Client: I have a nanobody designed against a DUF2200 domain-containing protein. How does it sit?

Target: MHRIFTTSFASVYPHYVTKVEGKGRTKAELHEVIEWLTGFDEAALAAHLDAGTTFADFFAAATINPNAALITGSVCGVKVQEVEDPLMRQIRYLDKLVDELAKGRPMAKILRHP

Starting design: QVQLVESGGGLVQPGGSLRLSCVASGFTLSSDKYGYMGWFRQAPGKEREGLSLISLDSRGETSYSDSVKGRFTISRDNAKNTVYLQMNSLKPEDTAVYYCVAFLFRDGGWAEYWGQGTQVTVSS

Predicted complex (target, then binder):
């Protein structure tokens, strides 16, 4: 299923930036969230953006933070914890964290801890 | 409110063909430049399987799973707000409920919408 989803991460990344900056948050905070979730450093994230890596390949290359399992709640009408497909669940994790950033949640609460 | 309504399912003999239609409402196919529409199926006792997606931008890029590549063709008709799945050389293992799906990027996040499904049965 996930291999036929060919949308690049870079194609929607500017919309994530617009969403958080429109609420007074920063691109640096967005990158912190992405890096926490994916295990990428800034250089790896930049390389994926430059290469136009698909969402599928982006998340396949990631080491998903094990605390991502603590992410719950709804985004775009979908309860994140109920998504069965691994790729779609990982995309929902990112969408949820971006939404929380845009809603002014403190970074310490966004980046999940046990 | 986004709705997807499938039609065109039915009973067909092995080697036969069917064309599924998915009429979308609540958005315009041609106005969603990041979205995808396509088809999944689920056979009894099996996990839902993605078959094909088509991009909603002007490029109309298509992708297919290996199980249907060469036999199934996805297309869209923007004037009718409809996506099609042409299924040729049908086999008994293609028997399943076929679902239309839309993946739309909205409000800085991905949304997905599913039709209620249409039954395809391939049998002698």
């Amino acid at each position: 299923m996930h291999r036929i989803f060919t949308t690049s991460f870079a194609s929607v990344y500017p919309h994530y930036v617009t969403k958080v900056e429109g609420k007074g948050r920063t691109k640096a905070e967005l990158h912190e969230v992405i890096e926490w979730l994916t295990g990428f450093d800034e250089a790896a994230l930049a390389a994926h953006l430059d290469a136009g890596t698909t969402f599928a390949d982006f998340f396949a290359a990631a080491t998903i933070n094990p605390n991502a399992a603590l992410i719950t709640g709804s985004v775009c009408g979908v309860k994140v914890q109920e998504v069965e497909d691994p790729l779609m669940r990982q995309i929902r994790y990112l969408d949820k964290l971006v939404d929380e950033l845009a809603k002014g949640r403190p970074m310490a609460k966004i980046l999940r801890h046990p | 409110q986004v709705q997807l309504v499938e039609s065109g399912g039915g009973l067909v003999q092995p080697g036969g063909s069917l064309r599924l239609s998915c009429v979308a409402s609540g958005f315009t196919l041609s106005s969603d430049k990041y979205g995808y529409m396509g088809w999944f199926r689920q056979a009894p006792g099996k996990e839902r399987e993605g078959l094909s997606l088509i991009s909603l931008d002007s490029r109309g890029e298509t992708s297919y799973s290996d199980s249907v590549k060469g036999r199934f063709t996805i297309s869209r008709d923007n004037a009718k707000n409809t996506v099609y799945l042409q299924m040729n050389s049908l086999k008994p293992e293609d028997t399943a409920v076929y679902y239309c799906v839309a993946f739309l990027f909205r409000d800085g996040g991905w949304a997905e919408y599913w039709g209620q499904g249409t039954q395809v049965t391939v049998s002698s």

Consultant: Every structure and outcome here is a prediction, with nothing measured. Numbering is sequential along each chain, not an antibody scheme.

In the binder's CDR3, Trp110 nestles among target Phe5, Thr7, Phe55 and Ile91. Phe103 and Phe105 cover nearby surfaces, and Glu112 forms a salt bridge with target Arg92. From CDR1, Tyr34 meets a target helix and Tyr36 the loop before it. CDR2's Leu53 and framework Phe40 and Ser63 lie along the target's N-terminal stretch.

Client: Binder Gly108, in CDR3, only grazes target Tyr16, Lys19 and Asp95. Where does G108S land relative to the start?

Consultant: Below it, as predicted, and without a reliable pose. The loop may need glycine's backbone freedom, or lack room for a side chain. The start remains our working design, which changes only when a mutant beats it.

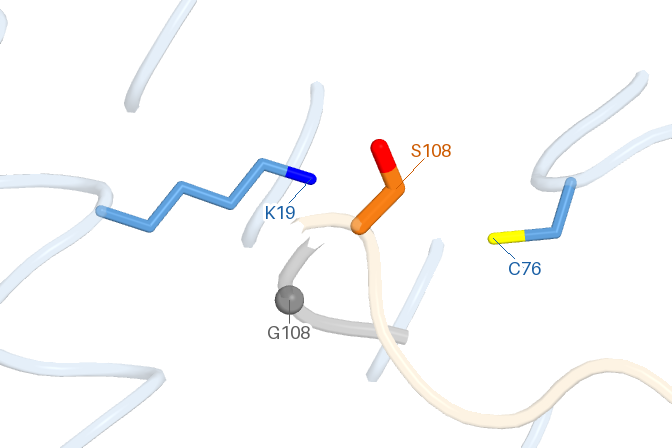
G108S overlaid on the earlier pose, with the old residue gray, the new one orange, and target Lys19 and Cys76 blue. Throughout, dashed lines are the polar contacts of just the one model drawn; the text counts only contacts that most of the models share.

Client: Binder Phe105 rests against target Val12, His15 and Tyr16. Gain, loss or no change from F105H?

Consultant: A predicted loss, with the binder's placement uncertain. Histidine keeps a ring, but a smaller, more polar one that probably suits this helix face less well.

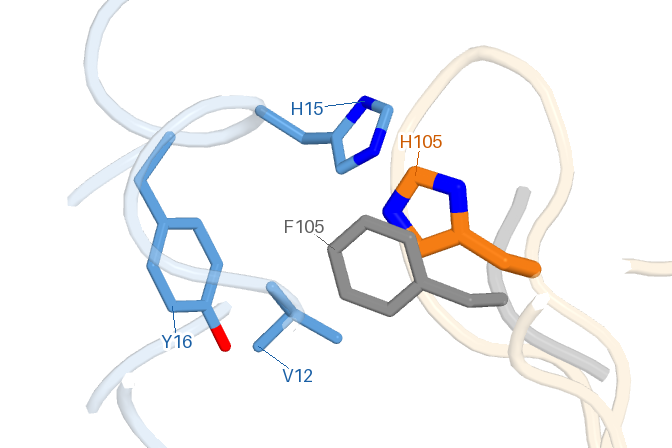
F105H superimposed on the earlier pose beside target Val12, His15 and Tyr16.

Client: Besides its packing, binder Trp110 makes backbone hydrogen bonds to target Arg92 and Asp95. What is the expected outcome of W110Y?

Consultant: Probably diminished binding, and no convincing pose emerges. Tyrosine's single ring may fill the space between target Phe5, Phe55 and Ile91 poorly, while bringing a hydroxyl into greasy surroundings.

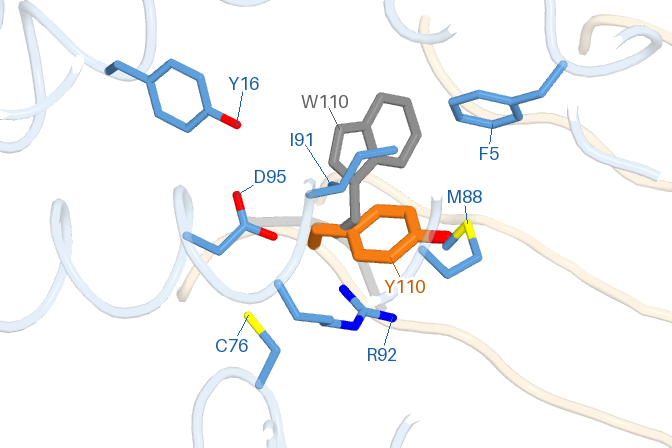
W110Y placed on the earlier pose near target Phe5, Ile91, Arg92 and Asp95.

Client: Binder Phe103 leans on target Phe5 and Met88. Where does F103D land against the working design?

Consultant: It is predicted to fall below it, with no dependable placement. Aspartate replaces a hydrophobic ring with a charge, which is likely costly to bury against those nonpolar partners.

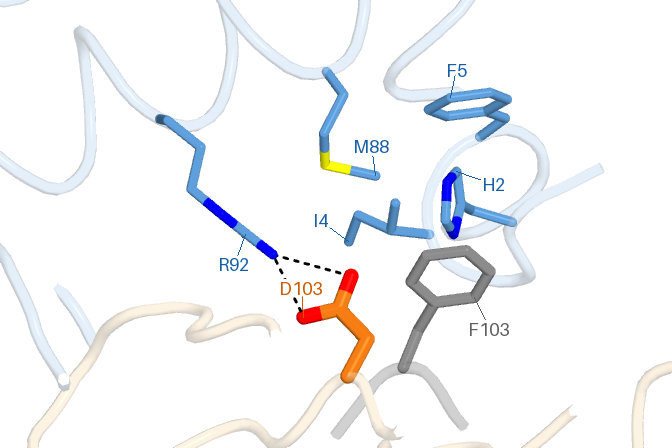
F103D with target Ile4, Phe5, Met88 and Arg92.

Client: Back to binder Phe105, on target Val12, His15 and Tyr16. Is F105Q a gain, a loss or neither?

Consultant: A computed loss, and the pose is unresolved. Glutamine has reach, but its flexible chain and polar amide presumably cannot replace a flat hydrophobic face.

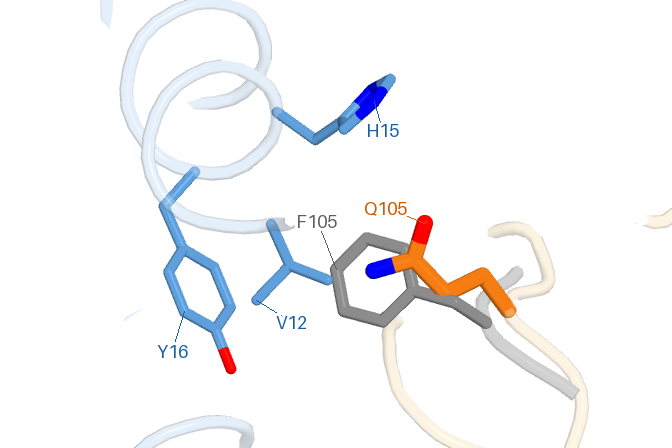
F105Q overlaid on the earlier pose by target Val12, His15 and Tyr16.

Client: What should we expect from F105R, replacing that same ring against the helix?

Consultant: Binding is expected to weaken, again without a trustworthy pose. Arginine can stack on aromatic residues, but its length and charge seem ill suited here. We still have the starting sequence.

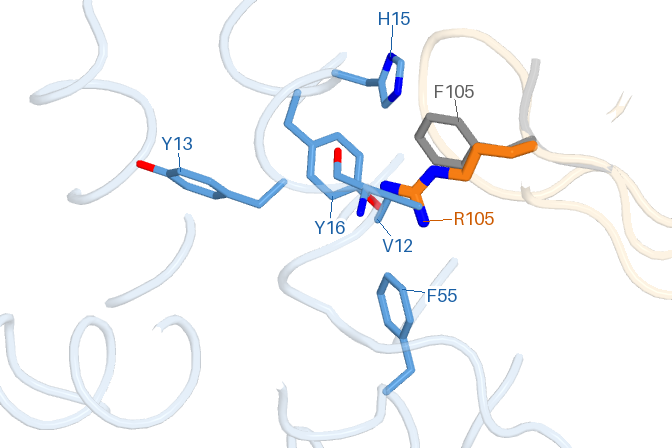
F105R set on the earlier pose among target Val12, His15, Tyr16 and Phe55.

Client: Binder Ala111, in CDR3, just brushes target Cys76 and Arg92. Where does A111W land?

Consultant: Far above the working design in the predictions. Trp111 lies against target Cys76, so the broad indole plausibly covers loop surface that a methyl group could hardly reach. A111W joins the working design.

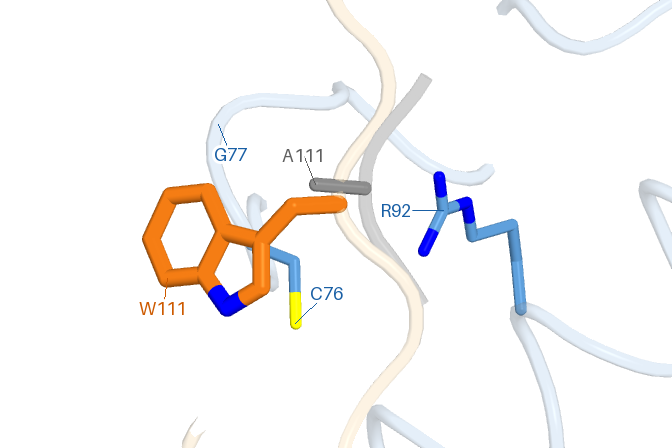
A111W beside target Cys76, Gly77 and Arg92.

Client: Binder Gly109, also in CDR3, has only glancing contact with target Cys76 and Asp95. Gain, loss or no change from G109W?

Consultant: A large predicted loss, with no settled pose. Light contact need not mean spare room: tryptophan may crowd the target or distort the loop just before binder Trp110.

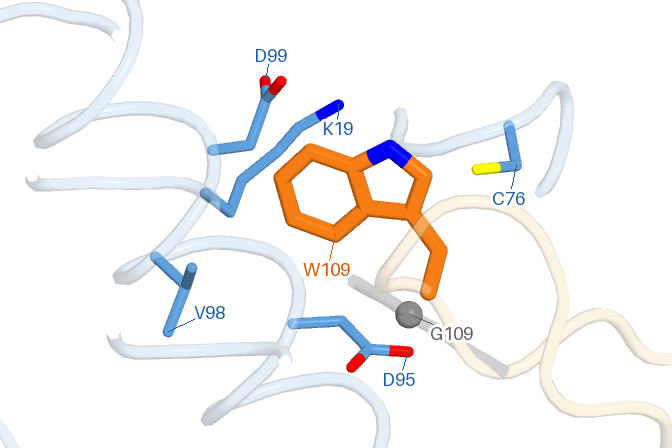
G109W near target Lys19, Cys76, Asp95 and Asp99.

Client: And the expected outcome of G109E, at that same lightly touching glycine?

Consultant: Probably much weaker binding, and its placement is doubtful too. Target Asp95 could repel glutamate, but since neutral tryptophan also suffers, a need for glycine's size or flexibility is the simpler inference.

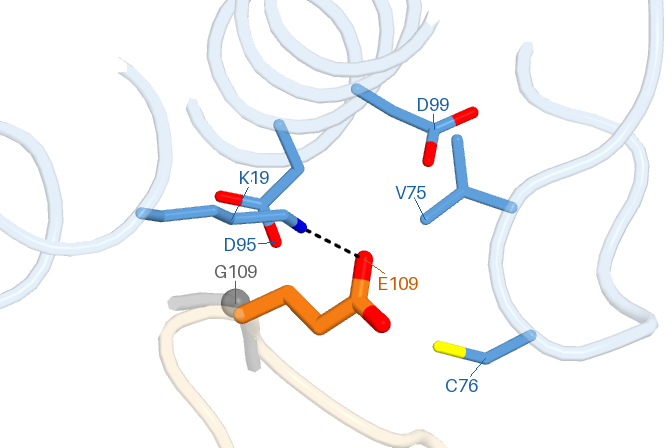
G109E near target Lys19, Cys76, Asp95 and Asp99.

Client: F105L puts an aliphatic side chain where the binder's ring meets target Val12, His15 and Tyr16. Where does that mutant stand?

Consultant: Below the working design, by prediction. Leu105 keeps target Val12 and His15 but misses Tyr16. Binder Tyr34 also loses target Val12, and binder Trp110 loses target Phe55. Hydrophobicity alone seems insufficient without the ring's reach.

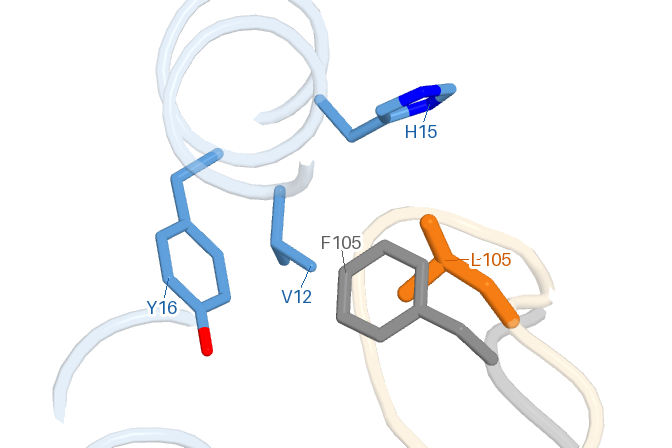
F105L against target Val12, His15 and Tyr16.

Client: Binder Trp111 now covers target Cys76. Does W111S bring a gain, a loss or no change?

Consultant: A modelled loss. Serine scarcely reaches that cysteine, suggesting the covered surface matters. Elsewhere, binder Leu53 and Ser63 pick up contacts, while Tyr34 and Tyr36 give some up. Trp111 stays.

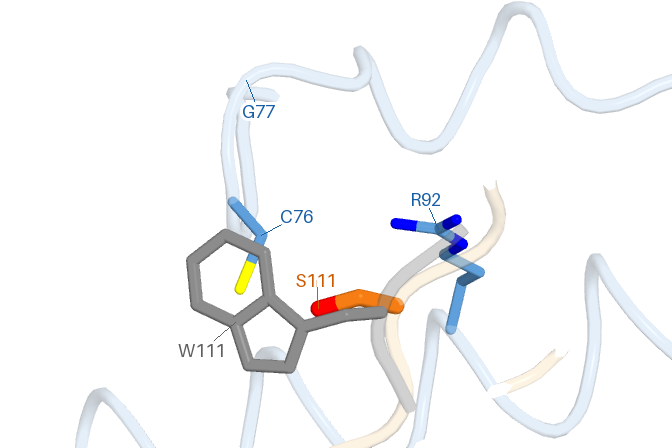
W111S beside target Cys76, Gly77 and Arg92.

Client: What is expected from F105W, enlarging the binder's ring on target Val12, His15 and Tyr16?

Consultant: Greatly diminished binding is predicted, although Trp105 touches the same residues. Binder Leu53 and Ser63 gain contacts, but Tyr34, Tyr36 and Trp110 lose theirs with target Val12, the Thr6 backbone and Phe55, respectively. The bulkier ring may shift the binder, though the contacts don't fully explain so large a drop.

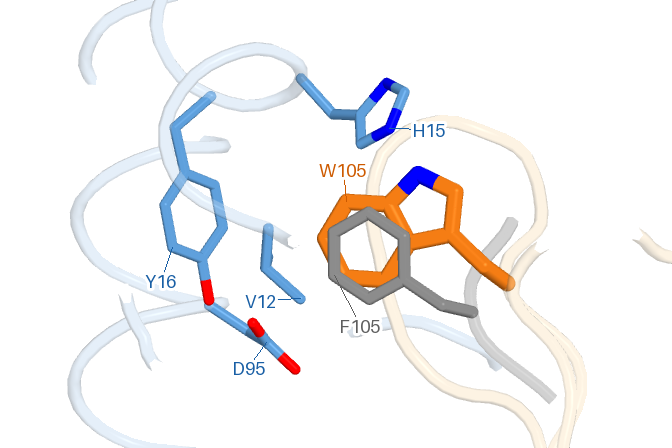
F105W with target Val12, His15, Tyr16 and Asp95.

Client: In CDR1, Tyr34 touches target Ser11, Val12 and His15, hydrogen bonding to that histidine. Where does Y34L land?

Consultant: Above the working design, as computed, so it is carried forward. Leu34 touches only target Val12. Binder Leu53 gains target Phe5, binder Ser63 bonds to the target's Ile4 backbone, and binder Asp66 forms a salt bridge with target Arg3. Meanwhile, binder Tyr36 loses its bond to the target's Thr6 backbone, and binder Trp110 leaves target Phe55. Perhaps the smaller residue lets the binder settle better, but similar shifts accompany poorer mutants, so the cause is unclear.

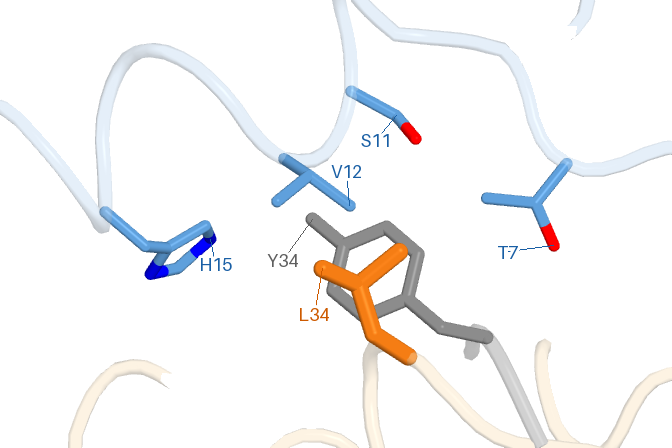
Y34L near target Thr7, Ser11, Val12 and His15.

Client: Binder Trp110 now sits against target Phe5, Thr7, Val12 and Ile91, its backbone bonded to Arg92 and Asp95. What is the outlook for W110I?

Consultant: Much weaker predicted binding. Ile110 keeps only the backbone bond to target Arg92. Binder Phe103 and Phe105 find new contacts, but the latter leaves target His15 and Tyr16, and binder Leu34 leaves target Val12. A short, branched side chain apparently cannot span this pocket.

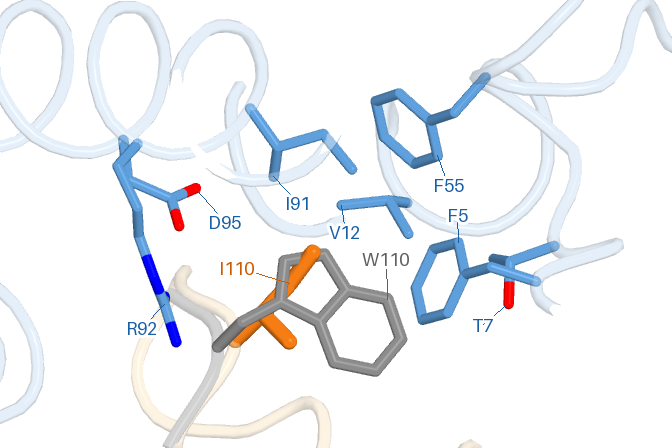
W110I among target Phe5, Thr7, Val12, Phe55, Ile91 and Arg92.

Client: With A111W+Y34L in place and Trp110 in that same pocket, where does W110Y land?

Consultant: Far below the working design, the predictions say, with no credible pose. Since neither tyrosine nor isoleucine substitutes, the pocket seems to call for the indole's size and shape.

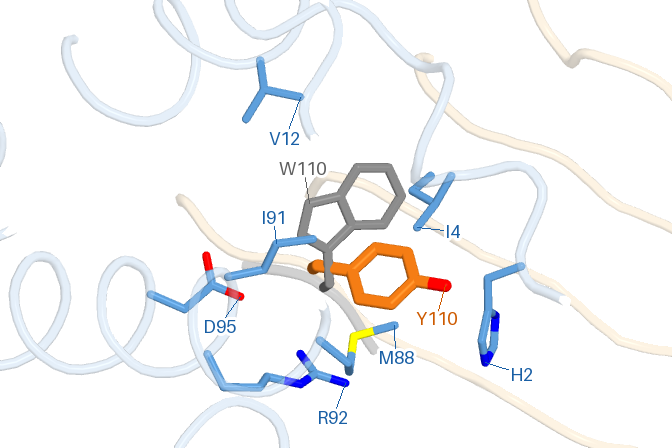
W110Y with target Val12, Met88, Ile91, Arg92 and Asp95.

Client: Gain, loss or no change from W111R, where the binder's tryptophan lies on target Cys76?

Consultant: A large computed loss. Arginine still lies against that cysteine, so the contacts don't explain it. Considering alanine and serine too, I would infer a preference for a broad, uncharged surface.

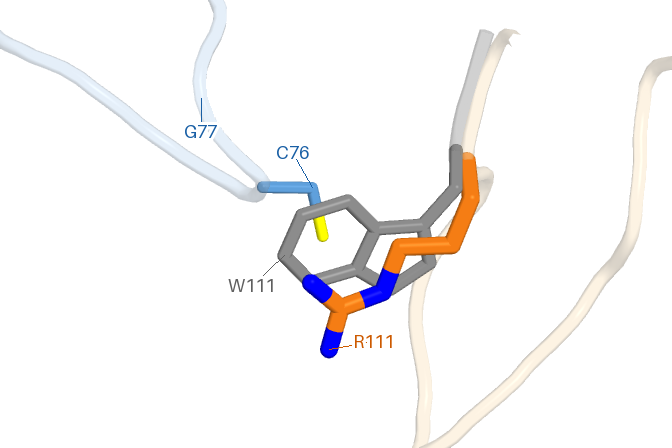
W111R beside target Cys76 and Gly77.

Client: Binder Tyr36, in CDR1, currently touches and hydrogen bonds to target Thr7. What is the expected outcome of Y36Q?

Consultant: Probably much improved binding, by prediction. Gln36 hydrogen bonds to the target backbone at Ile4, Thr6 and Thr7, also bonds to those threonines' side chains, and rests against Phe5 and Thr6. Its slim amide both donates and accepts hydrogen bonds, which likely suits this polar stretch.

Binder Phe103 and Trp110 regain target Phe5 and Phe55, respectively. The salt bridge to target Arg3 goes, and the backbone bond to target Lys19 passes from binder Asp107 to Gly108. The working design takes up Y36Q.

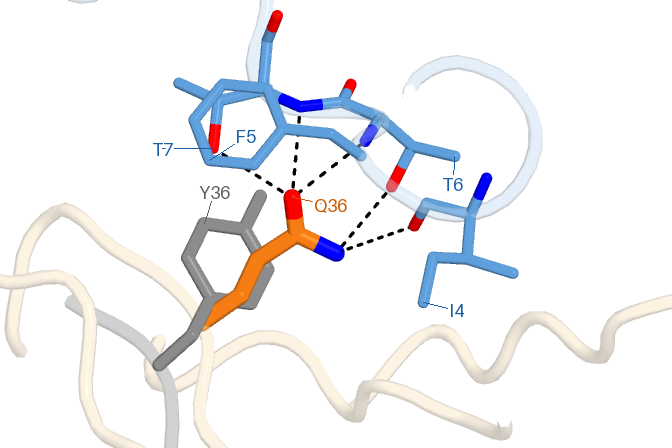
Y36Q alongside target Ile4, Phe5, Thr6 and Thr7.

Client: Binder Leu53, in CDR2, meets target Ile4 and Phe5. How does L53F compare with the working design?

Consultant: It is modelled below it. Phe53 keeps only target Ile4, binder Gln36 loses some of its hold on target Thr6, and binder Trp110 loses target Val12. The larger ring may disturb the close fit next door.

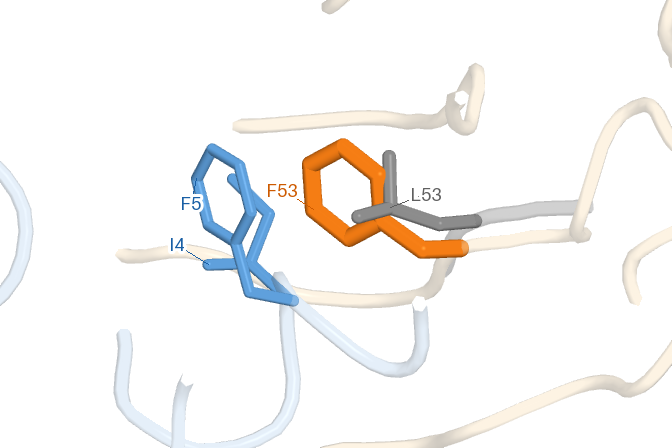
L53F against target Ile4 and Phe5.

Client: Binder Phe105 still covers target Val12, His15 and Tyr16. In this background, is F105Q a gain, a loss or no change?

Consultant: A large predicted loss, leaving no reliable pose, so the swap is dropped. Glutamine seems useful where hydrogen bond partners surround it, whereas this helix face appears to need a nonpolar ring.

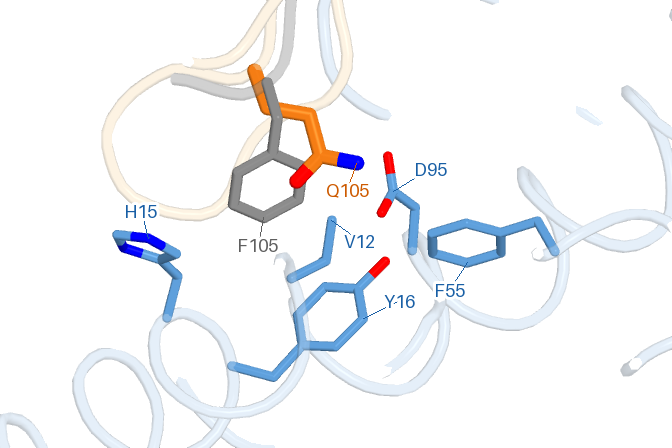
F105Q superimposed on the earlier pose near target Val12, His15, Tyr16 and Phe55.

Client: Which design comes out best overall?

Consultant: Y34L+Y36Q+A111W, which is predicted to be far better than the start and has a confidently modelled interface.

Final design: QVQLVESGGGLVQPGGSLRLSCVASGFTLSSDKLGQMGWFRQAPGKEREGLSLISLDSRGETSYSDSVKGRFTISRDNAKNTVYLQMNSLKPEDTAVYYCVAFLFRDGGWWEYWGQGTQVTVSS

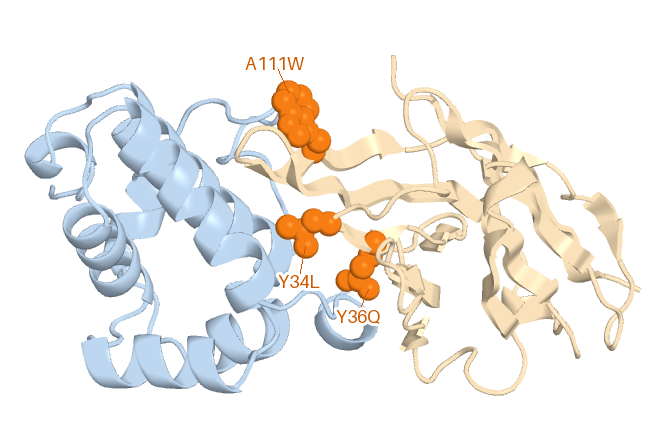
The final complex, with the target pale blue, the binder pale orange, and the Y34L+Y36Q+A111W side chains as orange spheres.

Client: So what does this target want from a binder?

Consultant: The predictions favor a CDR3 with closely fitted aromatics: Trp110 in the pocket around target Phe5, Phe55 and Ile91, Phe105 on the helix at target Val12, His15 and Tyr16, Phe103 against target Met1, Phe5 and Met88, and Trp111 over target Cys76. Beside these, they favor glutamine at binder position 36 to hydrogen bond along the target's N-terminal stretch, and leucine over the aromatics tried at 34 and 53. Binder Phe40, Ser63 and Glu112 also make contacts, though no swap tests their worth.

They argue against replacing binder Gly108 or Gly109, putting polar or charged side chains in place of the CDR3 aromatics, or shrinking Trp110. Extra bulk is no general remedy: tryptophan is favored at 111, but strongly disfavored at 105 and 109.